How does a binder grip a surface that mixes greasy side chains, exposed backbone and charged groups? That is the problem posed by this site on an FCP1 homology domain-containing protein from Gammaproteobacteria, where a largely hydrophobic loop lies beside a helix bearing both acidic and basic residues.

Target sequence: MGPLPSIHVVLFLDFDGVVHKCQNESFERMHLIERLLDASPSMFIVISSSWRECGSITYLKSLFRSPYRDRVIGATPSLYLPSGSIGVRAAECEDFVTRHKVKAFICLDDDATLFPPEYPHLFRTDYYTGVNEKDLTDLIARYNVLMTRFY

Starting nanobody (VHH): EVQLQASGGGFVQPGGSLRLSCAASGSSFDLYRVGWFRQAPGKEREFVSAIVGAITEISYYADSVKGRFTISRDNSKNTVYLQMNSLRAEDTATYYCAPAILRGNLNDDDYWGQGTQVTVSS

Computed backbone of the complex, before any changes:
Amino acid sequence: MGPLPSIHVVLFLDFDGVVHKCQNESFERMHLIERLLDASPSMFIVISSSWRECGSITYLKSLFRSPYRDRVIGATPSLYLPSGSIGVRAAECEDFVTRHKVKAFICLDDDATLFPPEYPHLFRTDYYTGVNEKDLTDLIARYNVLMTRFY
Amino acid sequence: EVQLQASGGGFVQPGGSLRLSCAASGSSFDLYRVGWFRQAPGKEREFVSAIVGAITEISYYADSVKGRFTISRDNSKNTVYLQMNSLRAEDTATYYCAPAILRGNLNDDDYWGQGTQVTVSS
């Protein structure tokens, strides 16, 4: 992965319960992520989903439509920890943050057990619906707050 | 790349205590994801404990060691510690510290190093 742009907000993006309902693999909510990226020009995606464990970065990028593929800049590492470890995704995301000097980020995920209690960077979706229109509005607002705070 | 060196093993009676050290050289980033593993003769290497988190520190323990072992780190000394209390015969093993990232060559001696022997016997 090349250097991060100097102005950025990283979205750590989960798939199941976020870009589709449950684990239905339809990607039916991906259009909302596309609209978020359109409204958030300095936002870049780092994949935090378990899908990153089975596929190459080239494959994971191909799940996005062509205009958005260059916004997908990487994936988090997989930590070698027991199954069901609480907070594991926060630790995986924070490894990326520190290693790549990320200034501002959001963790978009449905599963709060993968994060410490009250984790400030977690934007939680409803597993059974995936990301929705209200979430999109709130995510754009969060992006703008972060842009003002750090840039 | 960072080299992790385990030390502090020894012989101890059941119920005794030992403190293992995992010293890091090179990049400090590896202190944010350090794991302890152990392997008894004739058994597979198993997870013992890990300390992770560059911003938010989180500690993990295998069920067999919870309440008896405590993991900690001292960034000023580039060292992670495993305090082992109430030791039992089944804790006898070679203990390894390694990055807590699952990648390819899990049989690579350079990845695991030589470890430190802990022997618990009456």

All structures and binding effects here are inferred by computation, not observed. Residues are numbered sequentially along each chain, without an antibody numbering scheme. Each round changes the parent, meaning the best nanobody so far.

## Round 1: Val52

Problem: In CDR2, Val52 rests against target Leu79 and Ala91. What does Val52→Leu do?

Solution: The modelled interaction gets far weaker, and no reliable pose emerges. The space probably cannot accommodate leucine's longer reach. Val52 stays.

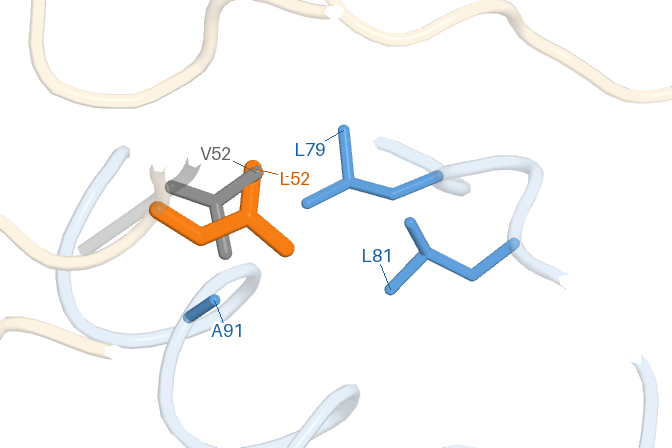
Val52→Leu, with the old side chain gray, the new one orange, and target Leu79, Leu81 and Ala91 blue. Each close-up shows one of several predicted models, with close polar atoms joined by dashes; a bond that most other predictions lack is treated as absent in the text.

## Round 2: Tyr32

Problem: Tyr32 in CDR1 leans on target Thr98. How does Tyr32→Phe, which removes the hydroxyl, fare?

Solution: It performs about like the parent in silico. Phenylalanine still touches Thr98, suggesting that the hydroxyl adds little. The parent is kept.

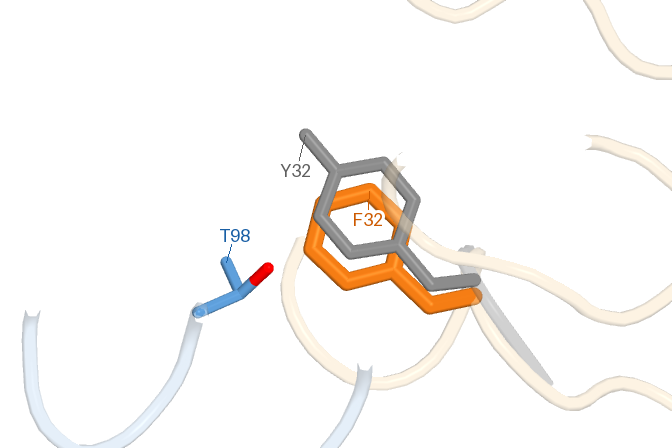
Tyr32→Phe beside target Thr98.

## Round 3: Val52 and Ile101

Problem: Val52 and CDR3's Ile101 both touch target Leu79, and the valine also meets Ala91. What follows from Val52→Gln + Ile101→Ala?

Solution: The variant is expected to be a much weaker binder and is dropped. It cannot be placed with confidence. A polar amide may suit this hydrophobic spot poorly, and alanine offers less surface, but their effects cannot be separated.

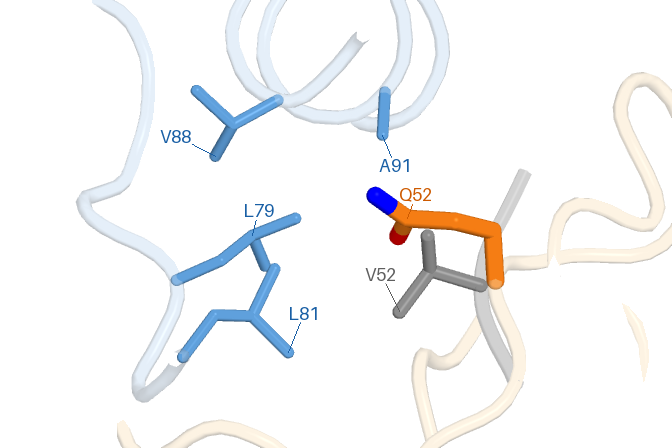
Val52→Gln, laid onto the parent's pose, with target Leu79, Leu81, Val88 and Ala91.

## Round 4: Ala50

Problem: Ala50 in CDR2 only grazes target Leu81. What happens with Ala50→Ile?

Solution: It underperforms badly in silico, leaving the binding mode uncertain. Light contact need not mean spare room, and the branched side chain probably crowds its neighbours. Ala50 remains.

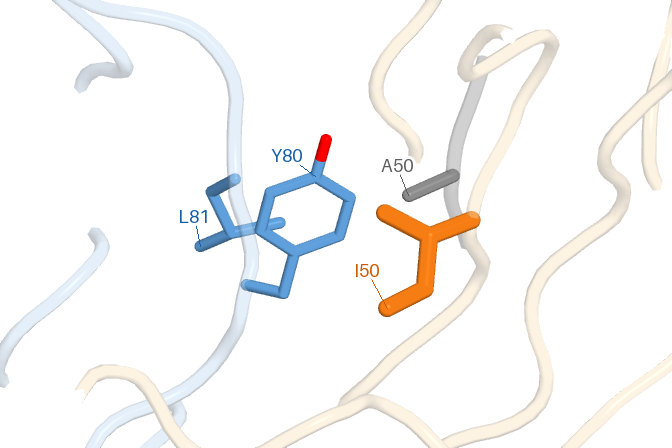
Ala50→Ile near target Tyr80 and Leu81.

## Round 5: Ile58 and Ile101

Problem: CDR2's Ile58 lies against target Gly87, and the binder's Ile101 against target Leu79. How does Ile58→Thr + Ile101→Leu compare?

Solution: The modelled interaction gets weaker, so neither change is kept. With no dependable pose, lost hydrophobic surface at 58 and altered branching at 101 are both plausible causes.

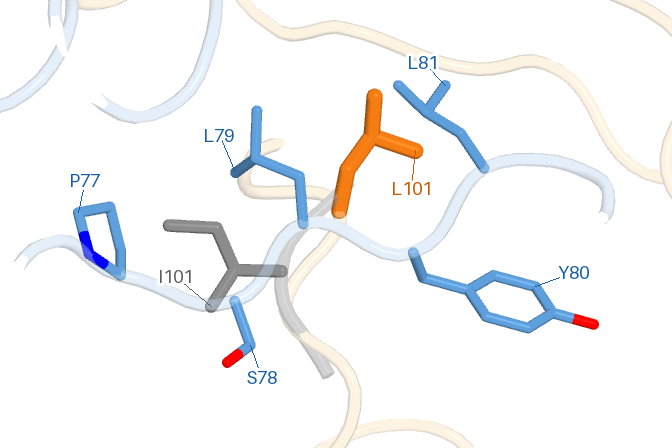
Ile101→Leu alongside the target stretch from Pro77 to Leu81.

## Round 6: Ile58

Problem: Ile58 has target Gly87 as its partner. What comes of Ile58→Met?

Solution: This design outperforms the parent in silico and replaces it. Met58 touches target Gly87, Ala90, Ala91 and Pro116, although the binder's Phe29 loses target Thr98. The flexible, unbranched chain seems to reach nonpolar surface that isoleucine misses.

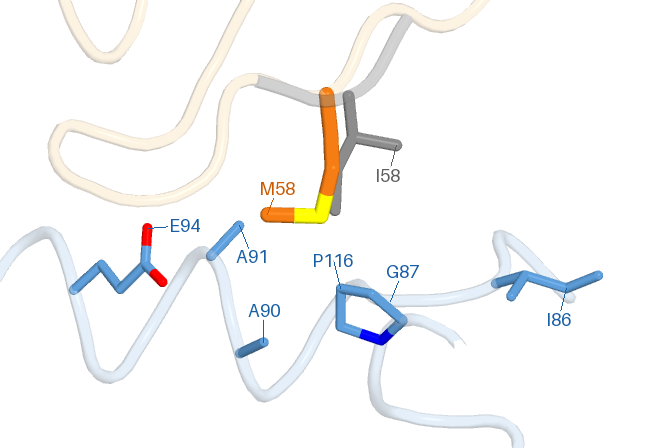
Ile58→Met among target Gly87, Ala90, Ala91 and Pro116.

## Round 7: Ile55

Problem: Ile55 in CDR2 touches target Glu94 and Phe105, and its backbone hydrogen-bonds to that glutamate. What is the effect of Ile55→His?

Solution: A weaker binder is expected. Histidine preserves the interactions with Glu94 but loses Phe105, so hydrophobic contact probably matters here. Ile55 is retained.

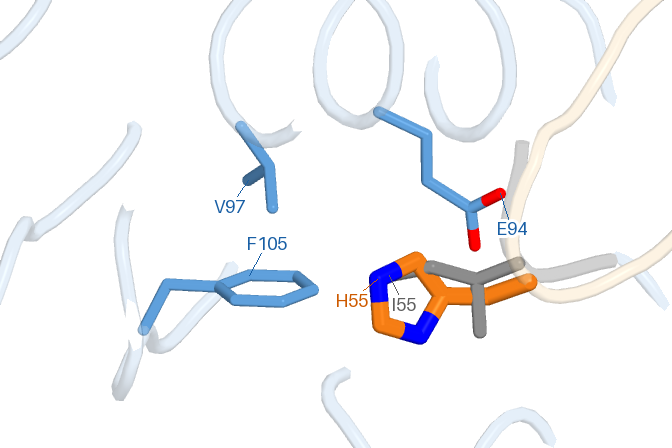
Ile55→His with target Glu94, Val97 and Phe105.

## Round 8: Ala54 and Thr56

Problem: In CDR2, Ala54 meets target Thr98, while Thr56 touches target Pro116 and hydrogen-bonds to Glu94 through both backbone and side chain. What does Ala54→Tyr + Thr56→Ser bring?

Solution: The pair underperforms in silico and is set aside. Tyr54 still meets Thr98 and Ser56 keeps the hydrogen bonds, but the Pro116 contact at 56 disappears, and Met58 leaves target Ala90. The missing methyl group, the bulky ring or both could be responsible.

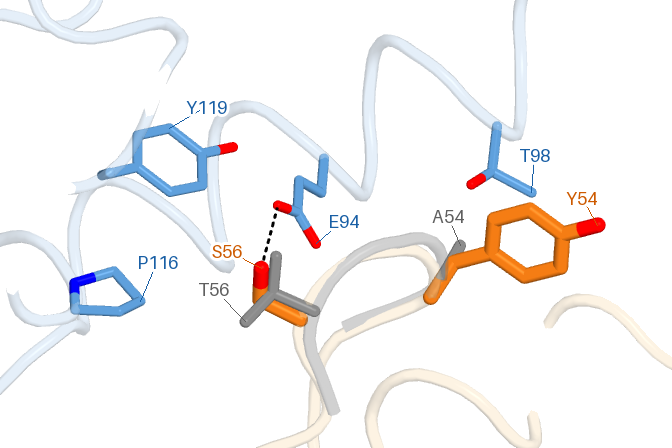
Ala54→Tyr + Thr56→Ser with target Glu94, Thr98, Pro116 and Tyr119.

## Round 9: Ala50 and Leu106

Problem: Ala50 brushes target Leu81, and CDR3's Leu106 brushes target Tyr80. Where does Ala50→Gly + Leu106→Pro lead?

Solution: The modelled interaction gets weaker, and the parent stands. Neither new residue holds a steady contact with the target, and Met58 loses target Ala90. Glycine loosens a backbone while proline restricts it, so either might disturb the binder's shape.

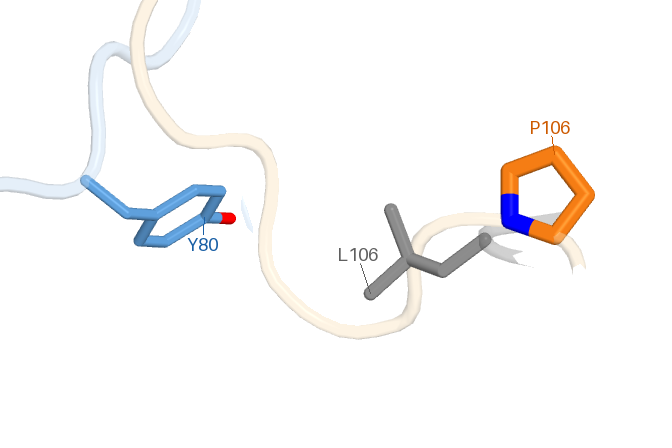
Leu106→Pro near target Tyr80.

## Round 10: Ala54

Problem: Ala54 sits against target Thr98. How does Ala54→Thr perform?

Solution: Predicted binding is essentially unchanged, so alanine stays. Thr54 hydrogen-bonds to target Thr98 and the Glu94 backbone, and the binder's Phe29 gains target Asp95 and Thr98, while Met58 loses target Ala90. The cost of stripping water from polar groups may offset the gains.

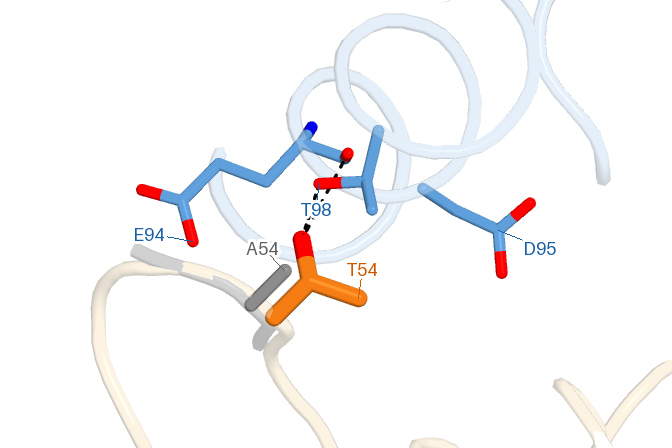
Ala54→Thr facing target Glu94, Asp95 and Thr98.

## Round 11: Met58

Problem: Met58 spans target Gly87, Ala90, Ala91 and Pro116, with Glu94 nearby. What does Met58→Arg do?

Solution: The result is expected to be a far weaker binder, and it finds no convincing pose. Despite the nearby acid, a bulky charged group probably fits this nonpolar patch poorly. Met58 remains.

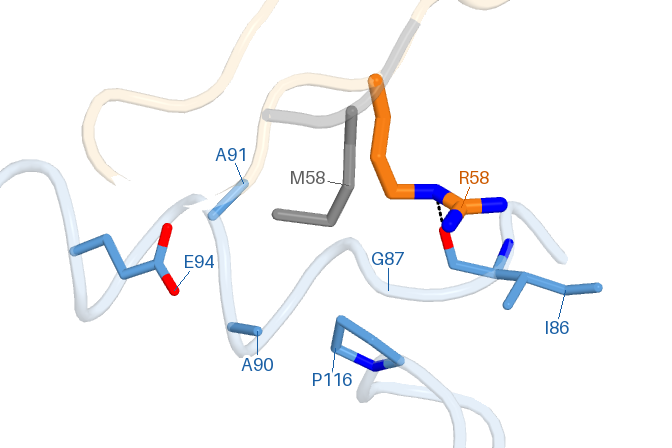
Met58→Arg among target Gly87, Ala90, Ala91, Glu94 and Pro116.

## Round 12: Arg33

Problem: Arg33 in CDR1 forms a salt bridge with target Asp95 and lies close to target Arg99. What follows from Arg33→Ser?

Solution: The modelled interaction holds roughly steady, and the parent is kept. Serine only skims target Leu79 and Asp95. Losing an attraction and relieving a repulsion may cancel out.

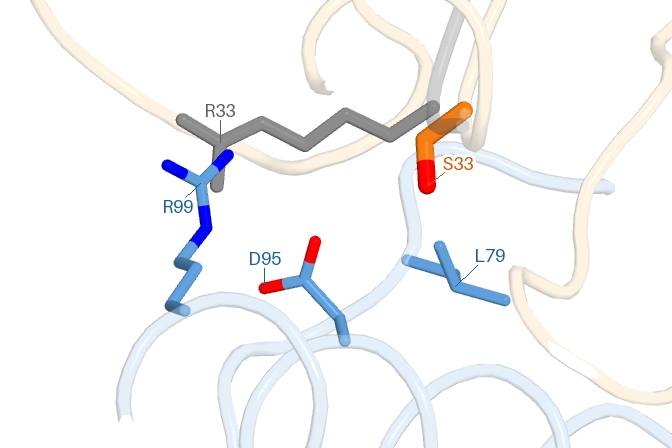
Arg33→Ser with target Leu79, Asp95 and Arg99.

## Round 13: Arg33

Problem: Arg33 still faces both Asp95 and Arg99 on the target. What about Arg33→Asn?

Solution: It is expected to be a stronger binder and becomes the parent. Asn33 hydrogen-bonds to target Asp95 and touches Leu79. Elsewhere, Val52 gains target Leu81, while Ile55 and Met58 lose target Phe105 and Ala90, respectively. Like serine, asparagine removes the repulsion, but it appears long enough to make useful contacts too.

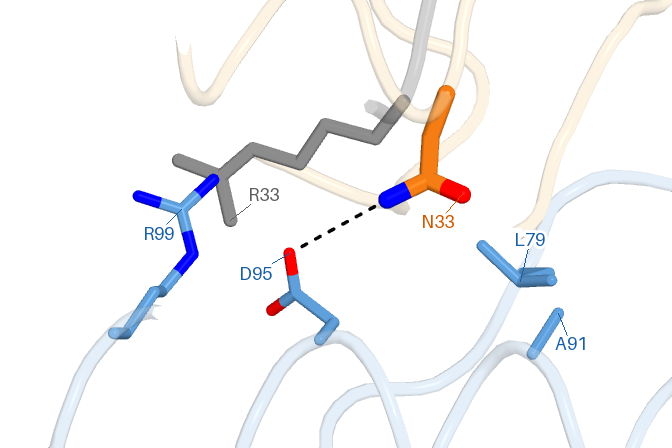
Arg33→Asn with target Leu79, Ala91, Asp95 and Arg99.

## Round 14: Tyr32

Problem: Tyr32 rests on target Thr98. How does Tyr32→Asn fare?

Solution: The modelled interaction gets stronger, and the change is carried forward. Asn32 hydrogen-bonds to target Asp95 and Thr98. The binder's Phe29 also gains a backbone hydrogen bond to target Arg99, and Ile55 reaches target Thr98. A compact amide seems to match this polar helix face better than either aromatic ring.

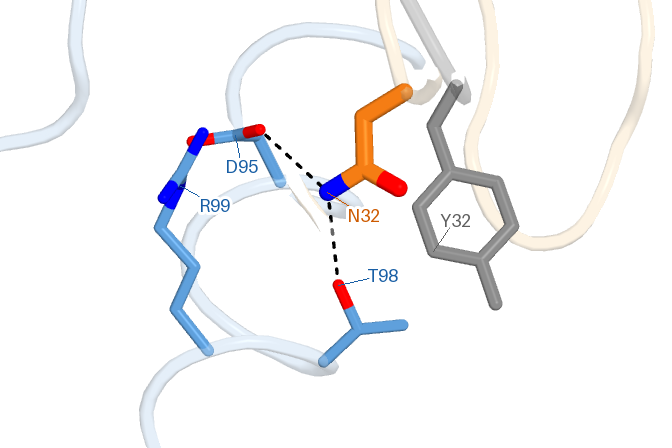
Tyr32→Asn facing target Asp95, Thr98 and Arg99.

## Round 15: Ala100

Problem: Ala100 in CDR3 shares a backbone-to-backbone hydrogen bond with target Tyr80. What happens with Ala100→Pro?

Solution: It underperforms in silico, so the parent is unchanged. The bond survives, but the binder's Phe29 loses its hold on target Thr98 and Arg99, hydrogen bond included. The rigid proline may shift how CDR1 meets the helix.

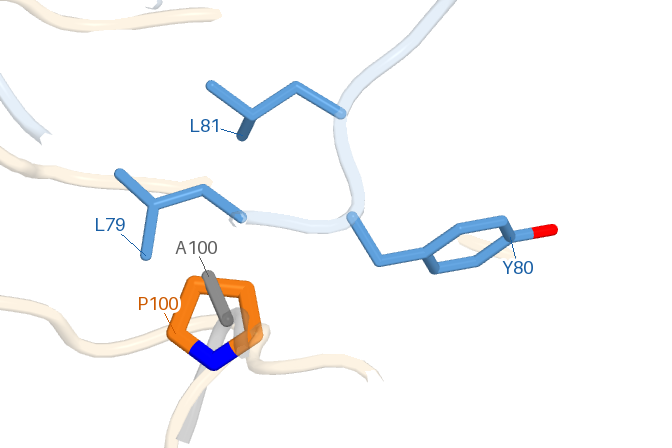
Ala100→Pro beside target Leu79, Tyr80 and Leu81.

## Round 16: Phe29 and Ala100

Problem: CDR1's Phe29 touches target Thr98 and Arg99, with a backbone hydrogen bond to the latter, and Ala100 pairs with the backbone of target Tyr80. What does Phe29→Asp + Ala100→Pro give?

Solution: The pair outperforms the parent in silico, and both changes are kept. Asp29 preserves phenylalanine's contacts and adds a hydrogen bond to target Thr98. Pro100 keeps its backbone bond and touches target Leu81. The binder's Phe37 and Leu106 lose target Tyr80, and Ile101 loses target Pro77. Since proline alone was unfavorable, aspartate appears to drive the gain in this background, perhaps by complementing the charge of target Arg99. It was not tried alone.

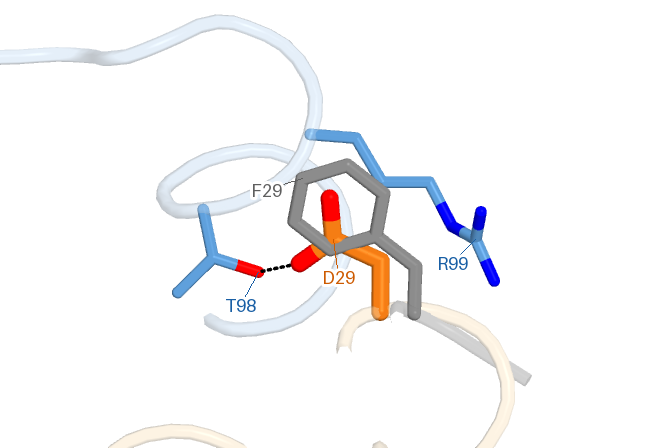
Phe29→Asp beside target Thr98 and Arg99.

## The resulting design

The best design carries Phe29→Asp + Tyr32→Asn + Arg33→Asn + Ile58→Met + Ala100→Pro. It is expected to be a far stronger binder than the starting nanobody, and its interface is predicted with confidence.

Final sequence: EVQLQASGGGFVQPGGSLRLSCAASGSSDDLNNVGWFRQAPGKEREFVSAIVGAITEMSYYADSVKGRFTISRDNSKNTVYLQMNSLRAEDTATYYCAPPILRGNLNDDDYWGQGTQVTVSS

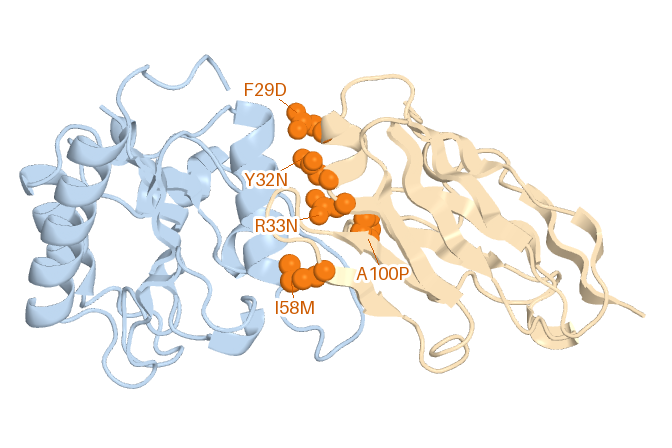
The whole final complex, with the target pale blue, the binder pale orange and the changed side chains as orange spheres.

## What this target wants

Against target Asp95, Thr98 and Arg99, the predictions favor compact polar side chains in CDR1: asparagines at 32 and 33, and aspartate at 29 alongside CDR3's Pro100. The binder's unchanged Asp30 supplies a salt bridge to target Arg99.

In CDR2, they favor well-fitted hydrophobic residues: alanine at 50, valine at 52, isoleucine at 55 and flexible methionine at 58. The backbone of binder residues 54 to 56 and the Thr56 hydroxyl hold target Glu94. Along the target loop, binder positions 100 and 102 pair with the backbone of Tyr80 and Ser78, while framework Phe47 and Tyr60 cover target Leu81.

The predictions argue against extra bulk at binder positions 50 and 52, histidine at 55, arginine at 58, and proline at 100 without Asp29.